# Mutations in a minibinder against an endospore appendage protein

The target was the endospore appendages core domain-containing protein from Bacillales.

Target sequence: MSCNNCCPDEGNGMAGIPILTDKFCGYFEVICNNQANDDRFVWQSIQQLVTFPVAGTVTISYEGGCANNLTVNLRLGGKAGIIVGVLTIPDQPGSNPNSQSITVQQFDTLEIICAGTGANTCIGEYCLNIHYPSPFNT

Starting binder sequence: SIEERKKRVLERMAEAKKKLIEKLSKRSYINHAGIYFNGRIALRLYEVIIEHVKTEEELKKYVEEFKEKMKIILGDDFDEEVFKLD

The two are predicted to dock like this:
């Protein structure tokens, strides 16, 4: 006998509703010393778009910039939300970009902090692989 | 018939999705890719909703709701012609 049969409906707060999966990649370019600038919020799930926060994996490739270490925060609750995941990605000039991934249960905001001086930017690529419930199951 | 109207709406949504995917694929589209990703999520959610619609009144309601969501998501990038579903 498998306990998996006793838990599937509880784990699915909306019984019988399939989980949708999406993946996309985008580029980021954020200004140096951007800790107080809105450009640090590279992606936000708009609450009216989905009724639930998304689960997922974020992969960041830091291609270079003025920060020795790029700080990536995954937030739950918008721009002022709590941090539920953090990546710290060292710059790797002159070679392949450093890349890191993190998986979290729920997030709605991707924040990239380029904590360095100068008139340049931190650049790179981000990929999201996210999961959210379908609005209908019939 | 309601099934023919649903089919037309879903075909128009597939065209809109193709245009959003084209925007997502451009490497030079810095800091706006997330907007088009959100648009694609909304498209997928409303495709599911519209597939389950049973009446013309429901269809009109969800088509209008979808257009309003897309205006919010895409902002200045919203193209009325792309999202003309009926």

All structures and changes in binding were computational predictions, and none was checked by measurement.

## Step 1. Positions 37 and 73

Mutating the binder from F to L at position 37 and from I to K at position 73 was predicted to diminish binding greatly. Binder F37, in helix 2, had rested against target D22, F24, W43, L128 and I130, and binder I73, in helix 3, against target L49. The variant could not be placed reliably on the target. Either reshaping the first contact or adding charge to the second may have been responsible. The starting binder remained the parent sequence, the best design so far and the basis for the next comparison.

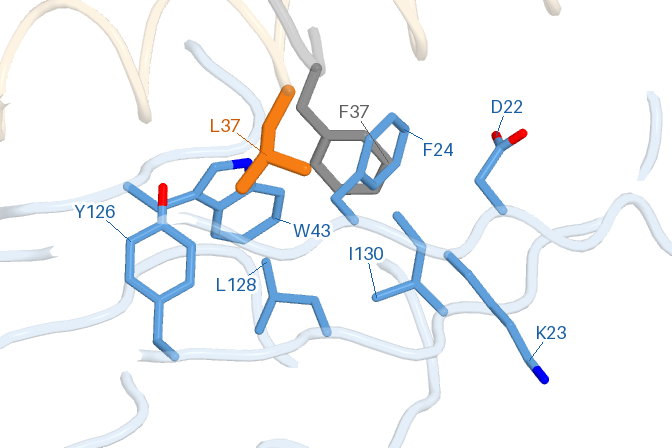
F to L at binder position 37 near target F24, W43 and I130, with the old side chain gray, the new one orange and target residues blue. Here and below, any dashes link polar atoms that lie close in one sampled model; some don't hold up in repeat predictions, and the text doesn't count them.

## Step 2. Positions 24 and 45

Together, L to G at position 24 and L to Y at position 45 gave a predicted gain, and both were carried forward. Binder L24, in helix 1, had grazed target F24 and C25, whereas glycine made no lasting contact. In helix 2, binder Y45 kept leucine's contact with target P135 but not with Y132. Aromatic rings often stack well on proline, although this step could not separate the mutations. Elsewhere, binder R40 traded its salt bridge to target D22 for contact with target F24.

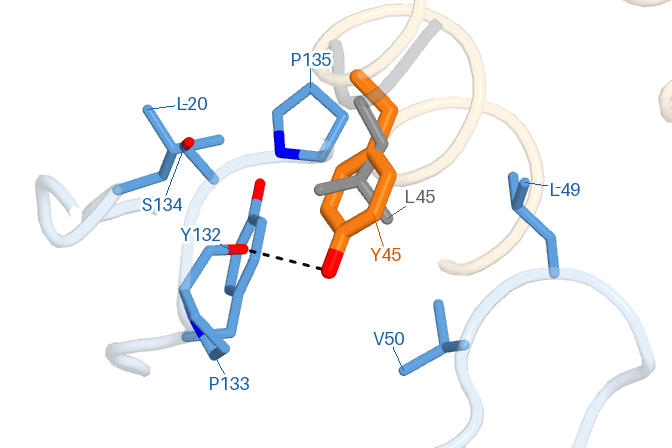
L to Y at binder position 45, with target Y132, S134 and P135.

## Step 3. Position 48

A large predicted loss followed V to L at position 48, so valine stayed. Both residues met target P135 from helix 2, and leucine also reached target L20. However, binder F37 lost target C25 and Y126 while gaining I130, and binder I41 lost target F24. The longer side chain may have shifted the helix at its neighbors' expense.

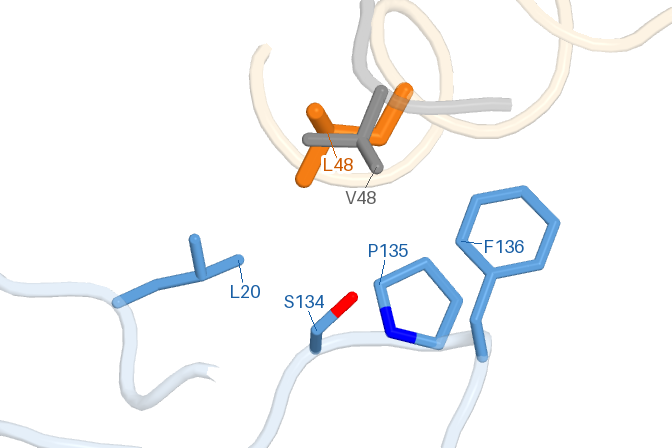
V to L at binder position 48, with target L20, P135 and F136.

## Step 4. Position 37

The mutation F to I at position 37 was predicted to boost binding and entered the parent sequence. Isoleucine retained contact with target F24, W43 and Y126, giving up C25. The backbone of binder G34 gained a hydrogen bond to target Y126, and binder V48 reached target L20, although binder R44 lost a salt bridge to target D22. A compact, branched side chain may have let helix 2 settle better on this aromatic patch.

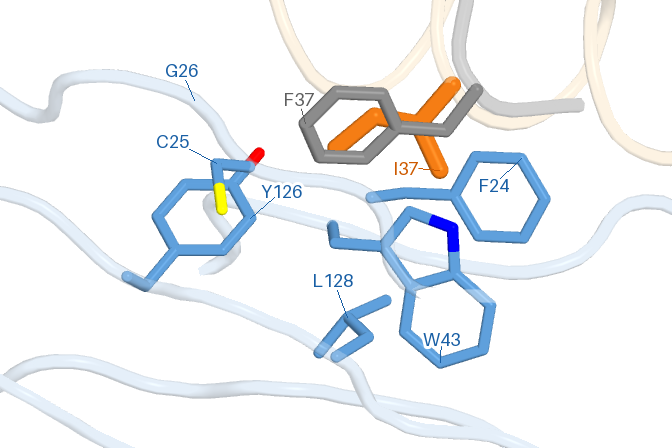
F to I at binder position 37, with target F24, W43 and Y126.

## Step 5. Position 41

Changing I to V at position 41 was predicted to diminish binding sharply, and the mutation was dropped. Binder I41 had extended from helix 2 toward target F24, L49 and I130. No dependable complex emerged with valine. Because valine is just one carbon smaller, the result suggested that this hydrophobic site needed isoleucine's full reach.

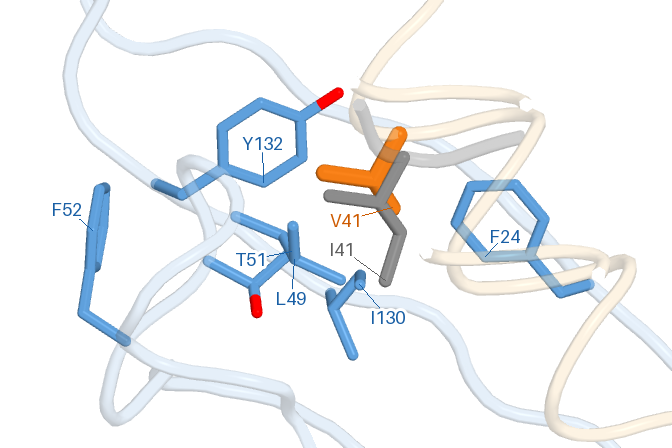
I to V at binder position 41, with target F24, L49 and I130.

## Step 6. Position 41

With I to P at position 41, the predicted loss was large, and isoleucine was retained. The binder's placement was too uncertain to assign contacts. Like valine, proline probably could not fill the space between target F24, L49 and I130. It also lacks the backbone amide hydrogen used in helical hydrogen bonding and may have distorted helix 2.

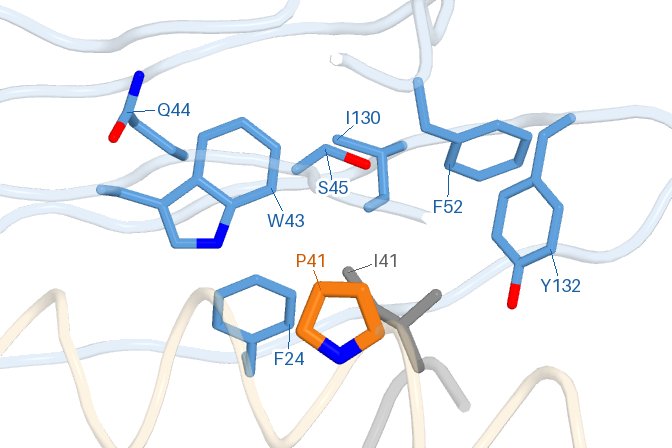
I to P at binder position 41, with target F24, I130 and Y132.

## Step 7. Positions 45 and 73

Pairing Y to F at position 45 with I to G at position 73 produced a large predicted loss, and neither was kept. Binder Y45 had lain against target V50 and P135, and binder I73 against target I46. The variant had no well-defined binding arrangement. Phenylalanine removed a hydroxyl, while glycine removed a hydrophobic side chain and may have loosened helix 3. Their separate effects remained unknown.

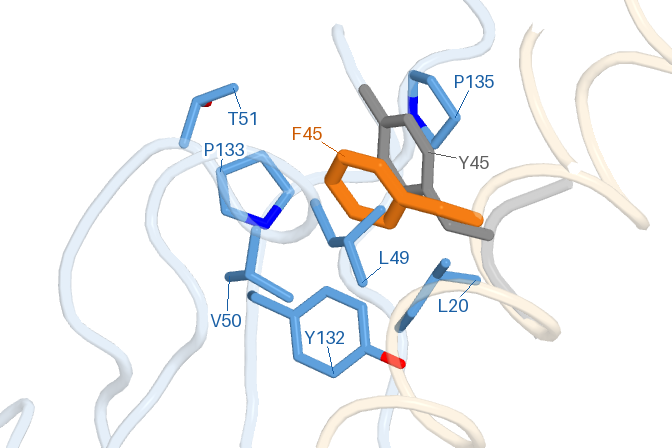
Y to F at binder position 45, with target V50, Y132 and P135.

## Step 8. Position 72

Predicted binding was essentially unchanged by I to E at position 72, and the parent sequence stood. Isoleucine in helix 3 had leaned on target Q48, which glutamate only brushed. Binder N38 and I41 also lost contact with target L49. The polar glutamine neighbor may have made a charge tolerable here.

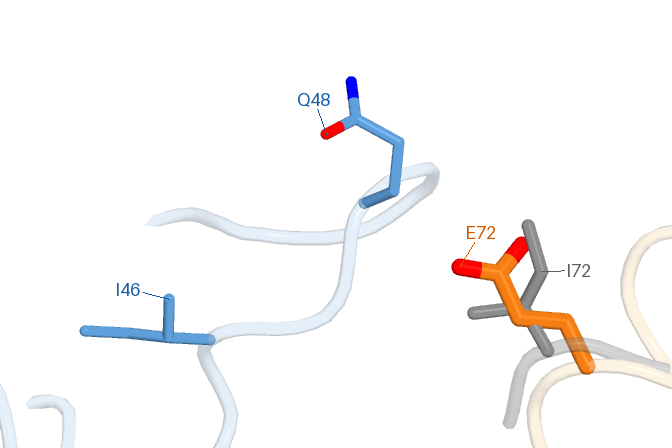
I to E at binder position 72, with target I46 and Q48.

## Step 9. Position 40

The mutation R to F at position 40 was predicted to diminish binding substantially and was discarded. Arginine in helix 2 had contacted target F24, and phenylalanine met both F24 and D22. Binder R44 gained a salt bridge to target D22, but binder I41 and I72 lost target L49 and Q48, respectively. A rigid, uncharged ring beside an acidic residue probably fitted less well than a flexible, positive side chain.

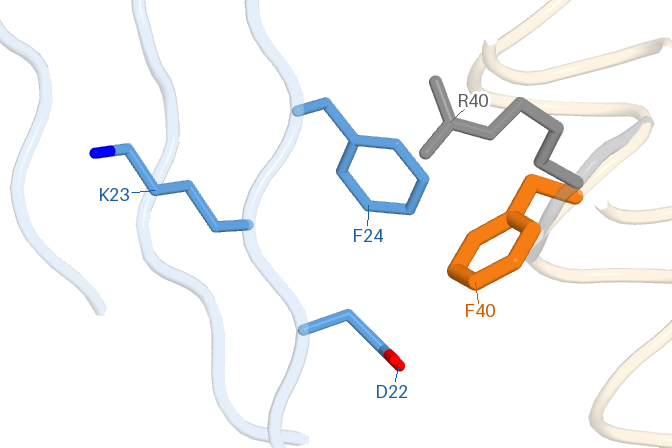
R to F at binder position 40, with target D22, K23 and F24.

## Step 10. Position 27

Little predicted change came from R to M at position 27, which was not adopted. This binder loop residue kept its contact with target Y27 but lost its salt bridge to target E63. The charge pair therefore seemed to add little, and methionine may have substituted for arginine's nonpolar stem against the ring.

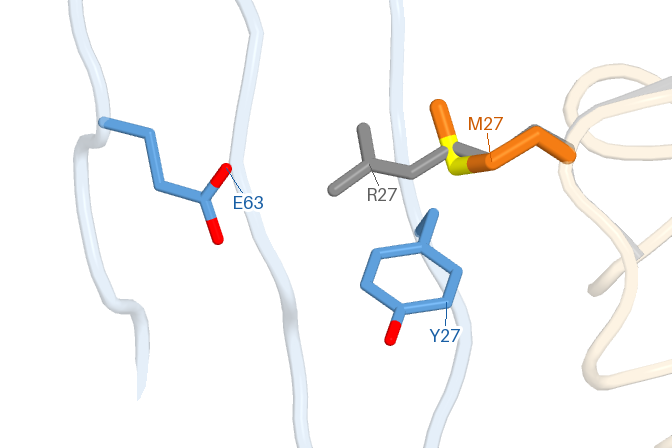
R to M at binder position 27, with target Y27 and E63.

## Step 11. Position 30

Mutating I to V at position 30 left predicted binding about the same, so isoleucine remained. In the binder loop, isoleucine had spanned target Y27, F28 and E29, whereas valine reached only E29. The extra contacts apparently contributed little, in contrast to position 41, where the same shortening was costly.

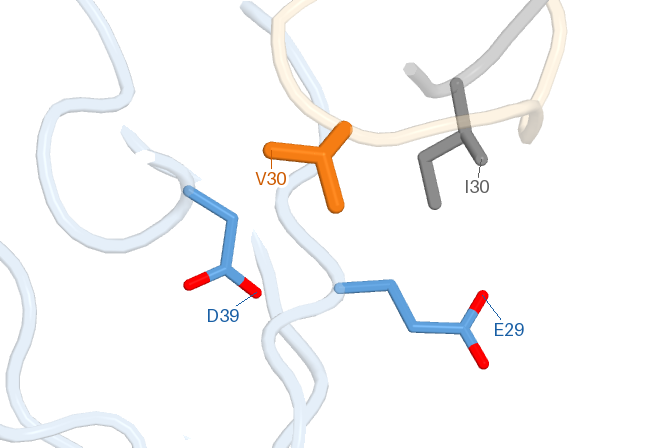
I to V at binder position 30, with the old binder laid onto the new pose near target E29 and D39.

## Step 12. Position 31

Neither a gain nor a loss was predicted for N to H at position 31, and the parent sequence was retained. Histidine sat against target E29, which the loop's asparagine had only skimmed. Binder V48 gained target F136, while binder I41 lost target L49. These changes may have been minor or may have offset each other.

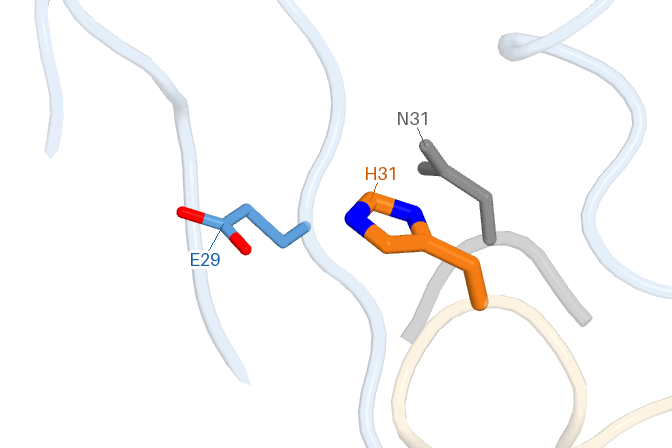
N to H at binder position 31, with target E29.

## Step 13. Position 40

The mutation R to Y at position 40 brought a large predicted loss and was not kept. Tyrosine contacted target D22 as well as F24, and binder R44 again paired with target D22. Binder N38 and I41 lost target L49, however, and binder Y45 lost target V50. The hydroxyl did not rescue the ring, supporting the inference that this site preferred arginine's charge or flexibility.

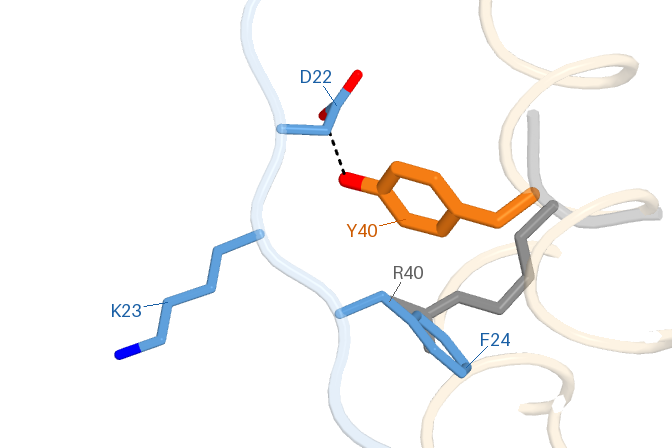
R to Y at binder position 40, with target D22, K23 and F24.

## Step 14. Position 72

Predicted binding held roughly steady after I to V at position 72, and isoleucine stayed. Valine lost the contact with target Q48 and formed no persistent replacement. Together with the glutamate variant, this suggested that the interface depended little on this side chain.

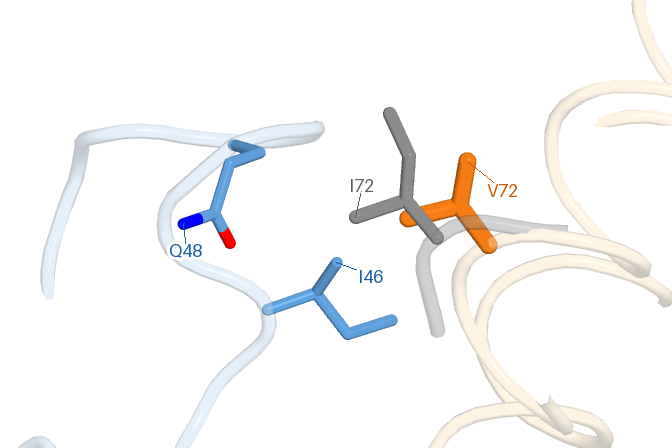
I to V at binder position 72, with target I46 and Q48.

## Step 15. Position 38

Changing N to D at position 38 was predicted to diminish binding greatly, so asparagine remained. From helix 2, binder N38 had hydrogen-bonded to target W43 and the backbone of target Q44, and had touched target L49. The variant yielded no trustworthy complex. Aspartate has a similar shape, but its charged side chain cannot donate hydrogen bonds. It probably disrupted this pairing and was costly to bury near hydrophobic residues.

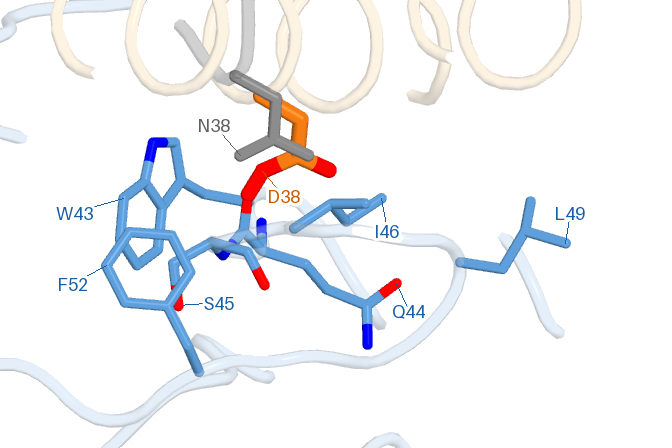
N to D at binder position 38, with target W43, Q44 and L49.

## Step 16. Position 24

The mutation G to L at position 24 was predicted to boost binding and was carried forward, restoring the starting residue. Neither residue contacted the target consistently, so direct contacts did not explain the gain. Leucine favors helices more than glycine does and may have steadied helix 1.

Elsewhere, binder A33 and Y36 gained target Y126 and F24, respectively, while binder I30 lost target Y27 and F28. Binder G34 exchanged its hydrogen bond to target Y126 for a backbone-to-backbone bond with target V42. The outcome suggested that binder Y45 had supplied the gain in step 2, although position 37 had changed in between.

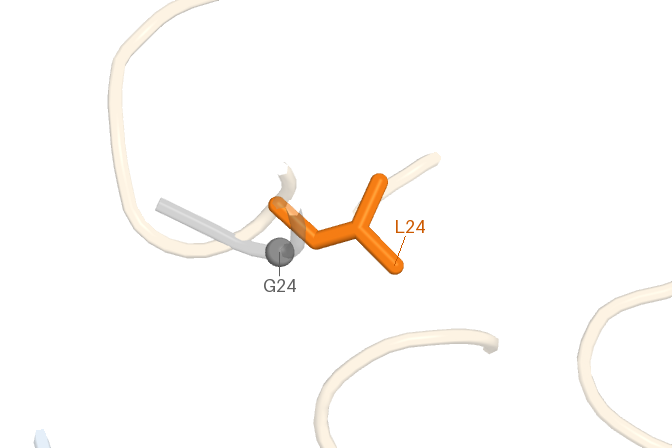
G to L at binder position 24, with no target residue close enough to be drawn.

## Step 17. Position 25

A predicted loss accompanied S to G at position 25, and serine was retained. This binder loop residue had lightly touched target C25, G26 and Y27, whereas glycine grazed only Y27. Binder A33, Y36 and Y45 also lost target Y126, F24 and S134, respectively. Added loop flexibility may have unsettled helix 2.

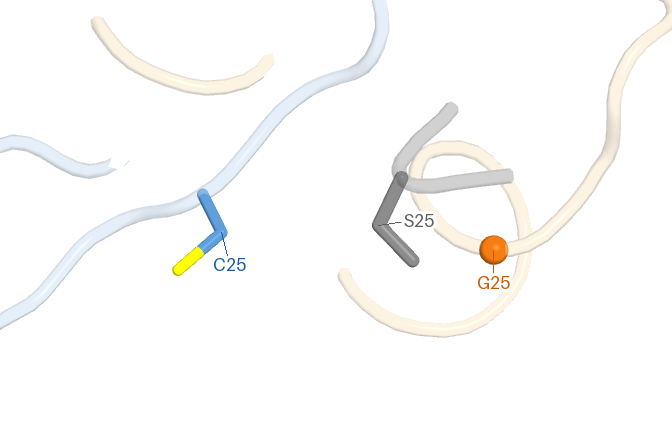
S to G at binder position 25, with target C25.

## Final design and interface preferences

The best design was the variant from step 16, with a large predicted gain over the start. It differed from the starting binder by F to I at position 37 and L to Y at position 45, and its interface was modelled with confidence.

Final binder sequence: SIEERKKRVLERMAEAKKKLIEKLSKRSYINHAGIYINGRIALRYYEVIIEHVKTEEELKKYVEEFKEKMKIILGDDFDEEVFKLD

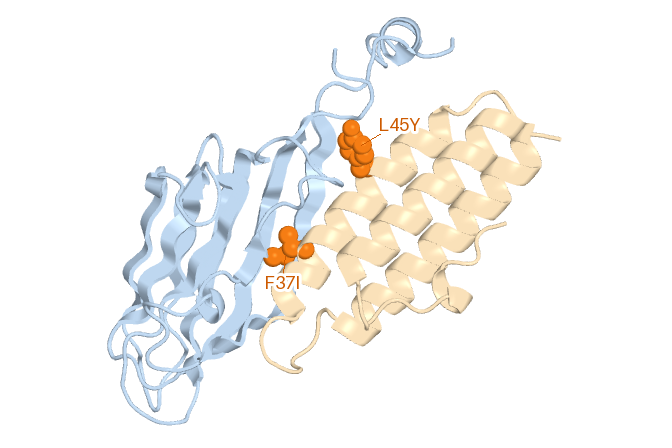
The final complex, with the target pale blue, the binder pale orange and side chains that differ from the start as orange spheres.

The predictions favored an interface carried by binder helix 2, with closely fitted hydrophobic side chains. In the final model, binder I37 met target F24, W43, Y126 and L128, and binder I41 met target I130 and Y132. Further along, the aromatic binder Y45 lay against target F52, S134 and P135, and the small binder V48 against target L20, P135 and F136. Among polar residues, the predictions favored a neutral amide at binder position 38, hydrogen-bonded to target W43 and Q44, and arginine at position 40, paired with target D22 and resting on target F24.

Away from that helix, leucine at binder position 24 and serine at 25 were each preferred to glycine. Positions 27, 30, 31 and 72 tolerated the substitutions tried. Keeping binder I73 against target L49 appeared prudent, although that position was never mutated alone. The predictions argued against valine or proline at binder position 41, leucine at 48, aromatic rings at 40 and a negative charge at 38.